Substitutions in an antibody Fv against ribosomal protein uS17

The binder covered a surface made mostly of loops on small ribosomal subunit protein uS17 from the Microgenomates group, a target whose sequence may represent a single domain. Two loops bearing asparagines, prolines and leucines formed much of the site, joined by short stretches of strand and a pair of lysines at the end of the chain. All structures and outcomes described here were computed, and none was measured in an assay.

Target sequence: MKTITGKVVSNKTPKMVVVEVVRFVAHPMYHKRVRRTKKYHAHTENPLNLGDKVRLVETAPISRTKRFTVKEVMKK

Starting Fv: VH: QVQLQESGPGLVAPSQSLSITCTVSGFSLTDYGVNWVRQPPGKGLEWLGMIWSDGDTLYNSALKSRLSISKDNSKSQVFLKMNSLHTDDTARYYCARRFYGTLEYWGQGTTLTVSS VL: DIVLTQSPASLSASVGETVTITCRASGNIYYNVAWYQQKQGKSPQLLVYYASKLEDGVPSRFSGSGSGTQYSLKINSLQPDDFGSYYCQHTYNYPNTFGGGTKLEIK

Predicted structure:
Amino acid sequence: MKTITGKVVSNKTPKMVVVEVVRFVAHPMYHKRVRRTKKYHAHTENPLNLGDKVRLVETAPISRTKRFTVKEVMKK
Amino acid sequence: QVQLQESGPGLVAPSQSLSITCTVSGFSLTDYGVNWVRQPPGKGLEWLGMIWSDGDTLYNSALKSRLSISKDNSKSQVFLKMNSLHTDDTARYYCARRFYGTLEYWGQGTTLTVSS
Amino acid sequence: DIVLTQSPASLSASVGETVTITCRASGNIYYNVAWYQQKQGKSPQLLVYYASKLEDGVPSRFSGSGSGTQYSLKINSLQPDDFGSYYCQHTYNYPNTFGGGTKLEIK
């Protein structure tokens, strides 16, 4: 099961948070790390603060859209 | 069962320092953080600060210059220190375990009186 | 920091009445609010979180509602055991500050 870690950047909708994931990808030709960001919408049954670091898991892929769920808060 | 218990000096003179200990059981401080909240007599709850499971801290901005929160994971203890005490610091002091943004488990509190 | 203002500061009501306590936030907290009950001489106890979800073991006569900057705790059919103080707390961002409290006297 694939998991990803990110920071809560929006908690405006009940049962849902927006999580920002930052990755640094090395470009082989230029020897520089390039910053990449992506935002994921994740289901949660519990309130989360802005800035909380969380781990997401992809839920069952049988739906027409991929869904993510907050599996754990990285620190409490 | 999750339990928290505060212990402190009870009575302290103005300008002195406060140290209150929160002893926890039923969970590990490496898994959960702790918040400190105080309540002056007849008044409301005031959040003082917190320490996360990894040891990071956050303080009430109005009190930040006088507050320090630390812990000893092996002793299951969290410490609240406050310097330069004032009579306005007279209150009941609580520690509470945080769960998803809320304070689900509270200690019984310990009373601090700041008086000459 | 978000400031929470509770009203009324105190109120009296008879057993069997319905009361509503309000919590106004200085900015939108998007349902990220919890309510606590504190009986005299006791520690606070969580009643409601996420604006409207009841903590396990809390009687259904308690309910939370609201949106934006305005939130309410409603207590239907007051019981003698409901007297005490009530506090809101926001869980939107850090720090998670408290409202000033509402003292409920049952008469």

Binder residues carry the prefix H: for the heavy chain or L: for the light chain, and residues without a prefix belong to the target. Numbering is sequential along each chain, with no antibody numbering scheme applied. Each mutant was built from and compared with the working design, the best one up to that point, beginning with the starting Fv.

The first mutant, L:Y94F in CDR-L3, was a poorer predicted binder. L:Tyr94 had rested against Asn49 and formed a hydrogen bond with Asp52, whereas the phenylalanine version could not be placed on the target with confidence. The two side chains differ only by a hydroxyl, which suggested that the bond to the Asp52 carboxylate helped anchor this loop. The tyrosine stayed.

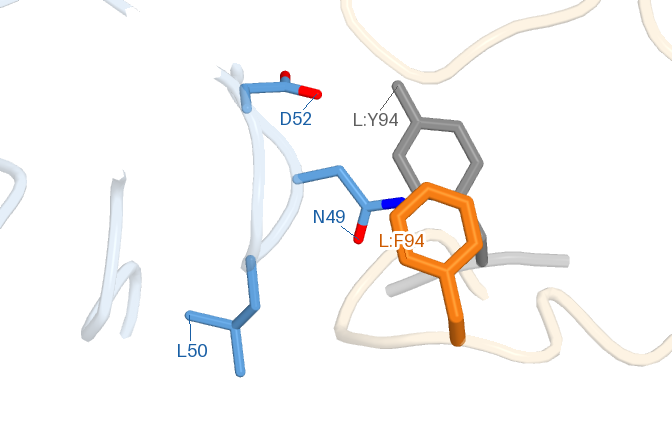
L:Y94F beside Asn49, Leu50 and Asp52, with the old side chain in gray, the new one in orange and target residues in blue. The close-ups each come from a single predicted structure, whose polar contacts are dashed; the text counts only contacts that most of the models share.

L:Y92H, in the same loop, was predicted to boost binding. L:Tyr92 had touched Asn11 and Leu50 and hydrogen-bonded to both through its backbone. Histidine kept the backbone bonds and the Leu50 contact, while trading the packing at Asn11 for a further hydrogen bond to that residue. A smaller ring may have fitted more comfortably beside the asparagine. This mutant became the working design.

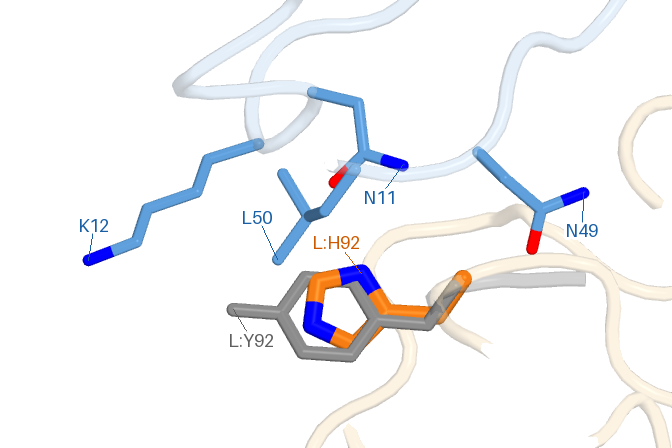
L:Y92H with Asn11, Lys12, Asn49 and Leu50.

The CDR-L1 substitution L:N32H was computed to be favorable. L:Asn32 had offered only a hydrogen bond to the backbone of Asn11. Histidine preserved it, bonded to the Asn11 side chain as well, and lay against both Asn11 and Pro47. Elsewhere, H:Tyr100 gained a hydrogen bond to Asn46 and the L:Thr91 backbone gained one to Asn49, while L:Tyr49 left Pro47 and L:Tyr50 left Lys15. An imidazole combines polar nitrogens with a flat face, which plausibly let it bridge the two target loops. The substitution was carried forward.

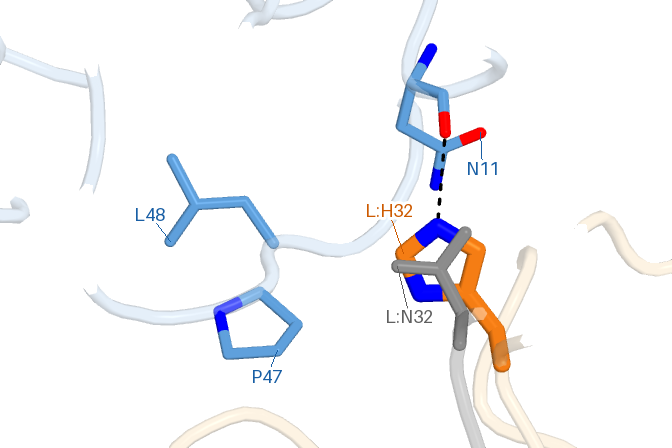
L:N32H with Asn11, Pro47 and Leu48.

With L:H92F, predicted binding was essentially unchanged. Phenylalanine gave up the side-chain hydrogen bond to Asn11 and leaned on that residue instead, keeping the backbone bonds and the Leu50 contact, while L:His32 lost touch with Pro47. The polar bond from L:His92 was thus apparently replaceable, and the contacts alone did not explain why histidine had earlier outdone tyrosine. The working design kept histidine at this stage.

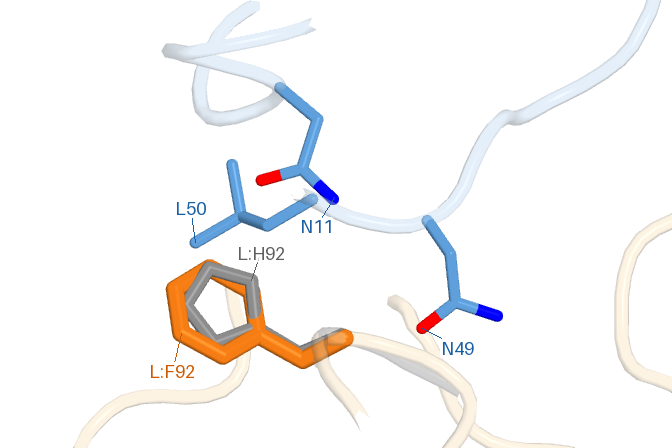
L:H92F with Asn11, Asn49 and Leu50.

The combination H:Y32W + L:Y31W + L:Y49Q + L:H92F gave a better predicted binder. In CDR-H1, H:Tyr32 had only grazed Lys76, and tryptophan made firmer contact. In CDR-L1, L:Trp31 covered Pro14 as the tyrosine had. Framework position L:49 had no consistent target contact before or after, and L:Phe92 again exchanged a hydrogen bond to Asn11 for packing. Broad indole rings suit both a proline ring and the aliphatic stem of a lysine, so the tryptophans were plausible contributors. However, only L:H92F had been tested alone, with a neutral result, and no single substitution could be credited. All four entered the working design.

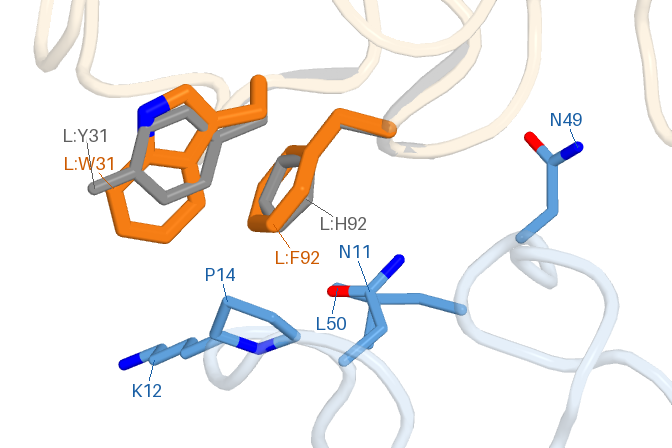
L:H92F and L:Y31W with Asn11, Lys12, Pro14, Asn49 and Leu50.

H:D56E + H:Y100H + L:Y30R + L:Y94A was predicted to diminish binding sharply. Beforehand, H:Asp56 had formed a salt bridge with Lys75, H:Tyr100 had nestled against Asn46, Leu48 and Val73, L:Tyr30 had lain along Lys12, and L:Tyr94 had engaged Asn49 and Asp52. No reliable complex emerged for the mutant, so its contacts were unknown. Losing the L:Tyr94 hydroxyl had already been unfavorable, and an arginine near Lys12 might have added repulsion, but the effects could not be separated. The set was dropped.

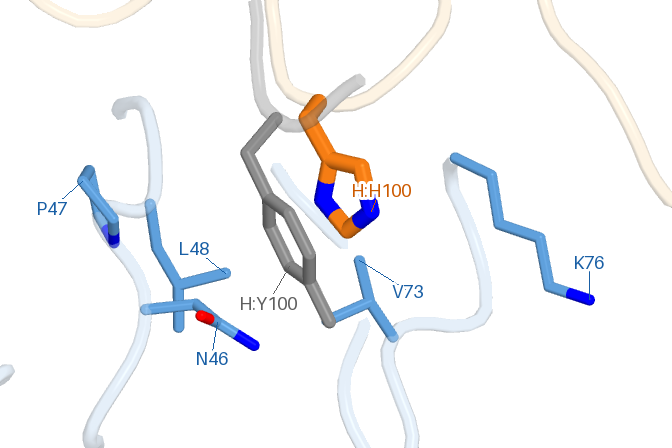
H:Y100H with Asn46, Pro47, Leu48, Val73 and Lys76.

A much poorer predicted binder came from H:G33F + H:S53E + H:F99H + L:Y50N. H:Gly33 and H:Ser53 had both hydrogen-bonded to the backbone of Lys76, and neither replacement held a lasting contact. H:Trp52 also lost Lys76, and H:Asp54 lost its packing and salt bridge with Lys75. H:His99 met Lys75, where the phenylalanine had only brushed Asn46, and L:Asn50 remained against Pro47. The losses clustered at the terminal lysines, suggesting that bulkier residues had disrupted the heavy-chain pocket around them, although no one substitution was isolated. None was kept.

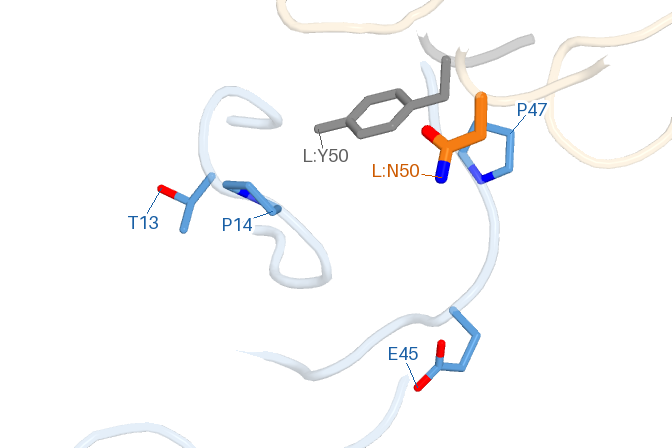
L:Y50N with Thr13, Pro14, Glu45 and Pro47.

H:G101Q in CDR-H3 made no appreciable difference to predicted binding. The glycine had made marginal contact with Asn49, while glutamine reached Pro47 and Leu48 and hydrogen-bonded to the Leu48 backbone. At the same time, L:His32 lost Pro47 and L:Thr91 lost its backbone bond to Asn49. The new contacts seemed to come at the expense of existing ones on the same target loop, and glycine was retained.

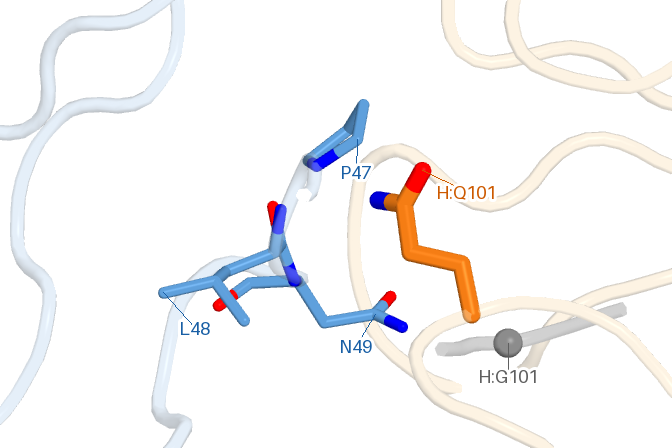
H:G101Q with Pro47, Leu48 and Asn49.

The mutant H:R98L + H:Y100R + L:H32F + L:Y94G was computed to be strongly unfavorable. H:Arg98 had sat at the fringe of Asn49, Asp52 and Lys76, and the other three positions had been in close contact with the target. The new complex was too uncertain to interpret. Chemically, the set put a charge where H:Tyr100 had met Leu48 and Val73, removed the nitrogens that L:His32 offered to Asn11, and deleted the side chain that bonded to Asp52. Any of these could have contributed, and the working design stood.

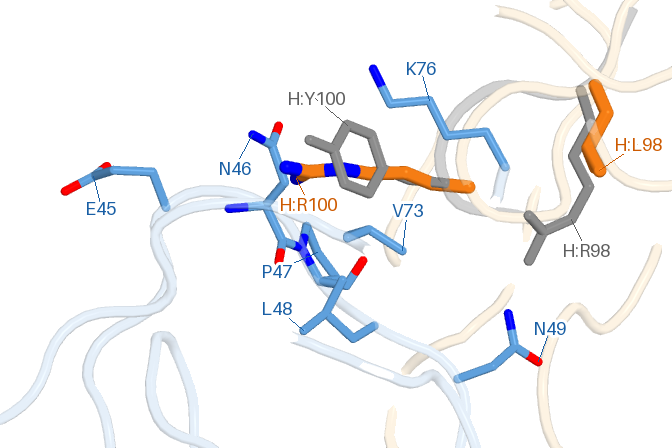
H:Y100R and H:R98L, laid onto the pose of the working design, with Asn46, Pro47, Leu48, Asn49, Val73 and Lys76.

The single substitution L:H32V greatly diminished predicted binding. Valine made only glancing contact with Asn11 and Pro47, and the histidine's hydrogen bonds to Asn11 were gone. New contacts from H:Tyr100 to Pro47 and from L:Tyr50 to Lys15 and Asn46 did not compensate. A short, branched hydrocarbon probably lacked both the reach and the polarity needed here, so histidine remained.

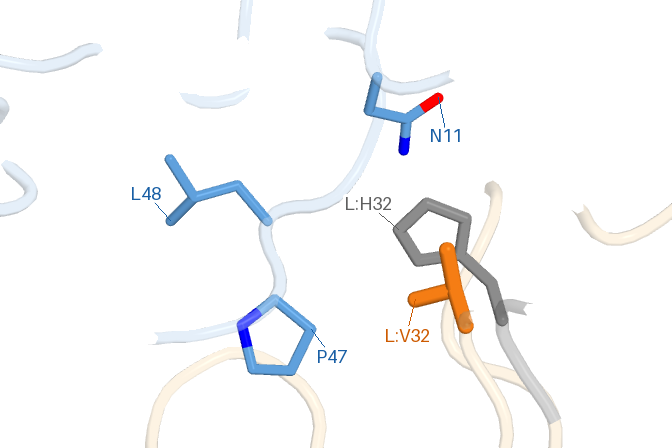
L:H32V with Asn11, Pro47 and Leu48.

L:N93K in CDR-L3 was computed to be about neutral. Like the asparagine, lysine bonded to Asn49 through its backbone and rested against Leu50. Because the hydrogen bond came from the main chain, a side chain of different length and charge could apparently be accommodated. It brought no gain and was not adopted.

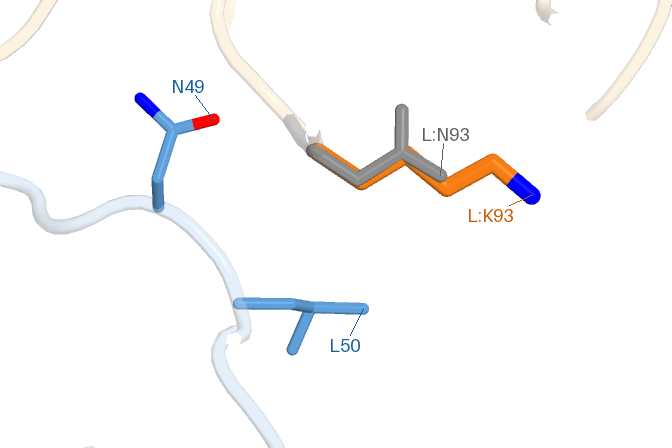
L:N93K with Asn49 and Leu50.

The CDR-H1 mutant H:G33Q was a poorer predicted binder than the working design. The backbone-to-backbone hydrogen bond between H:Gly33 and Lys76 disappeared, glutamine found no stable contact in its place, and H:Ser53 lost a bond to the Lys76 backbone. Together with the earlier mutant containing phenylalanine here, this suggested that the absence of a side chain let the end of the target chain approach closely. Glycine stayed.

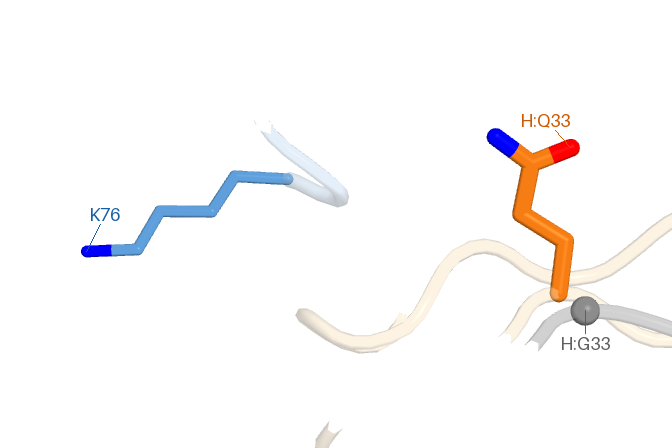
H:G33Q with Lys76.

H:D31S + H:Y100F + L:Y30R + L:Y50I was predicted to diminish binding by a wide margin. H:Asp31 had skimmed Lys76, H:Tyr100 had contacted Asn46, Leu48 and Val73, and L:Tyr30 and L:Tyr50 had covered Lys12 and Pro47, respectively. The mutant had no dependable placement on the target. L:Y30R had now appeared in two such mutants, consistent with a positive charge being unwelcome near Lys12, but other substitutions accompanied it both times. The set was discarded.

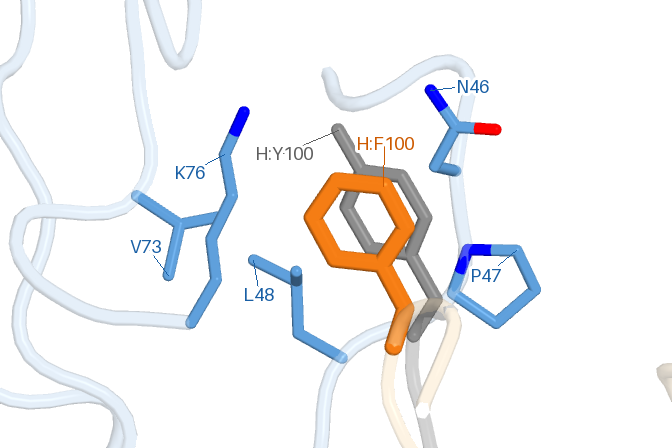
H:Y100F, laid onto the pose of the working design, with Asn46, Pro47, Leu48, Val73 and Lys76.

On its own, H:Y100F left predicted binding about where it was. Phenylalanine sat against Asn46, Leu48 and Val73 just as tyrosine had, implying that the ring did the work on this partly hydrophobic patch and the hydroxyl was dispensable. This substitution alone therefore could not account for the preceding result. The working design kept tyrosine.

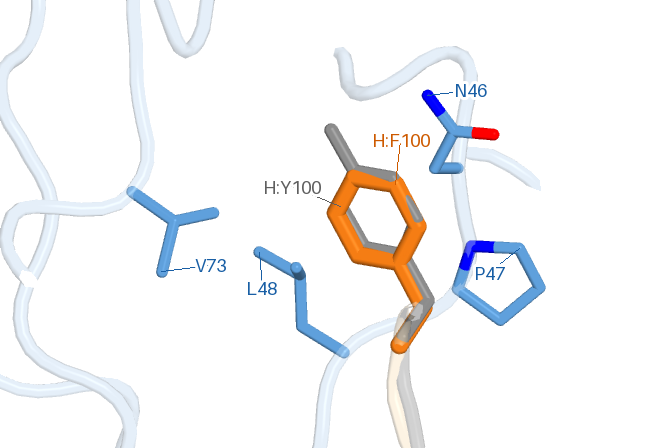
H:Y100F with Asn46, Pro47, Leu48 and Val73.

L:N93P was computed to be highly unfavorable. L:Asn93 had supplied a backbone bond to Asn49 and contact with Leu50, but with proline no credible binding arrangement was found. Since lysine had been tolerated, the likely cause lay in the main chain. Proline lacks an amide hydrogen and restricts backbone angles, which may have distorted CDR-L3 where it ran along the target. It was rejected.

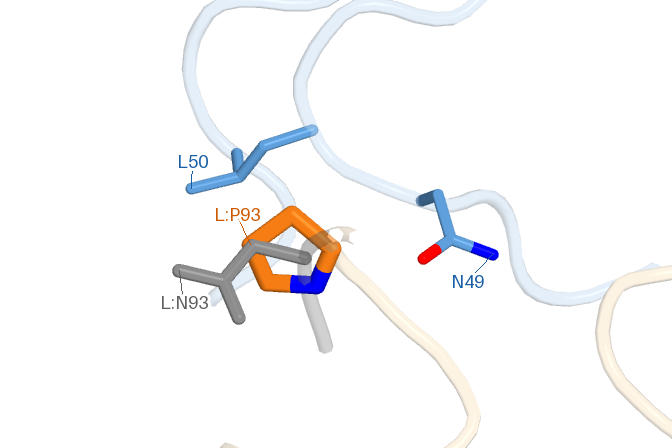
L:N93P, laid onto the pose of the working design, with Asn49 and Leu50.

L:H32T yielded a far poorer predicted binder. Threonine scarcely reached Asn11 or Pro47 and reproduced none of the histidine's hydrogen bonds, despite having a hydroxyl. Its resemblance to the valine result suggested that polarity was insufficient on a short, branched side chain, whereas asparagine and histidine could both extend a polar group to Asn11. Histidine was kept.

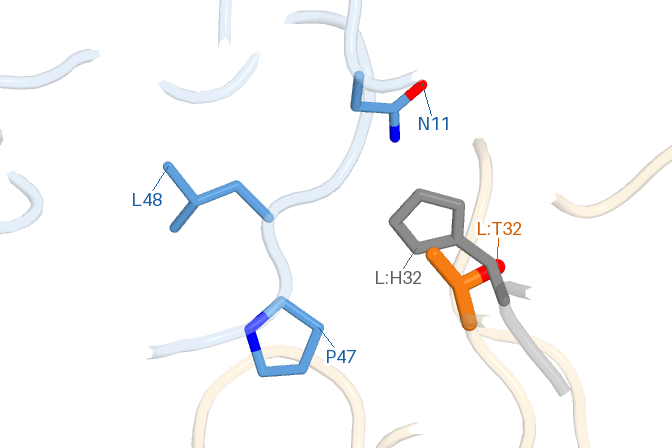
L:H32T with Asn11, Pro47 and Leu48.

The best design overall differed from the starting Fv by H:Y32W + L:Y31W + L:N32H + L:Y49Q + L:Y92F. It was a far better predicted binder than the start, and its interface was modelled with confidence.

Final Fv: VH: QVQLQESGPGLVAPSQSLSITCTVSGFSLTDWGVNWVRQPPGKGLEWLGMIWSDGDTLYNSALKSRLSISKDNSKSQVFLKMNSLHTDDTARYYCARRFYGTLEYWGQGTTLTVSS VL: DIVLTQSPASLSASVGETVTITCRASGNIYWHVAWYQQKQGKSPQLLVQYASKLEDGVPSRFSGSGSGTQYSLKINSLQPDDFGSYYCQHTFNYPNTFGGGTKLEIK

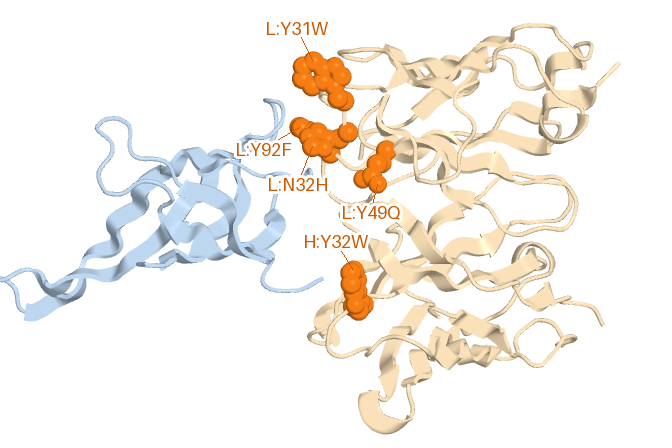
The final complex, with the target in pale blue, the binder in pale orange and side chains that differ from the start as orange spheres.

Against this target, the predictions favored a light chain that engaged both loops. Histidine was the best residue tried at L:32, bonding to Asn11 and contacting Pro47, and L:94 called for a tyrosine whose hydroxyl could reach Asp52. Positions L:91 to L:93 worked largely through backbone bonds to Asn11, Asn49 and Leu50, with histidine or phenylalanine acceptable at L:92 and asparagine or lysine at L:93. Aromatic rings at L:30, L:31 and L:50 covered Lys12, Pro14 and Pro47, though none was tested alone.

On the heavy chain, the predictions favored tyrosine or phenylalanine at H:100 against Leu48 and Val73, and glycine at H:33 to admit the Lys76 backbone. The best model surrounded the terminal lysines with H:Trp32, H:Trp52 and H:Ser53, and paired Lys75 with H:Asp54 and H:Asp56. The predictions argued against short, branched residues at L:32, proline at L:93, loss of the hydroxyl at L:94 and added bulk at H:33, and they showed no benefit from new contacts that displaced existing ones.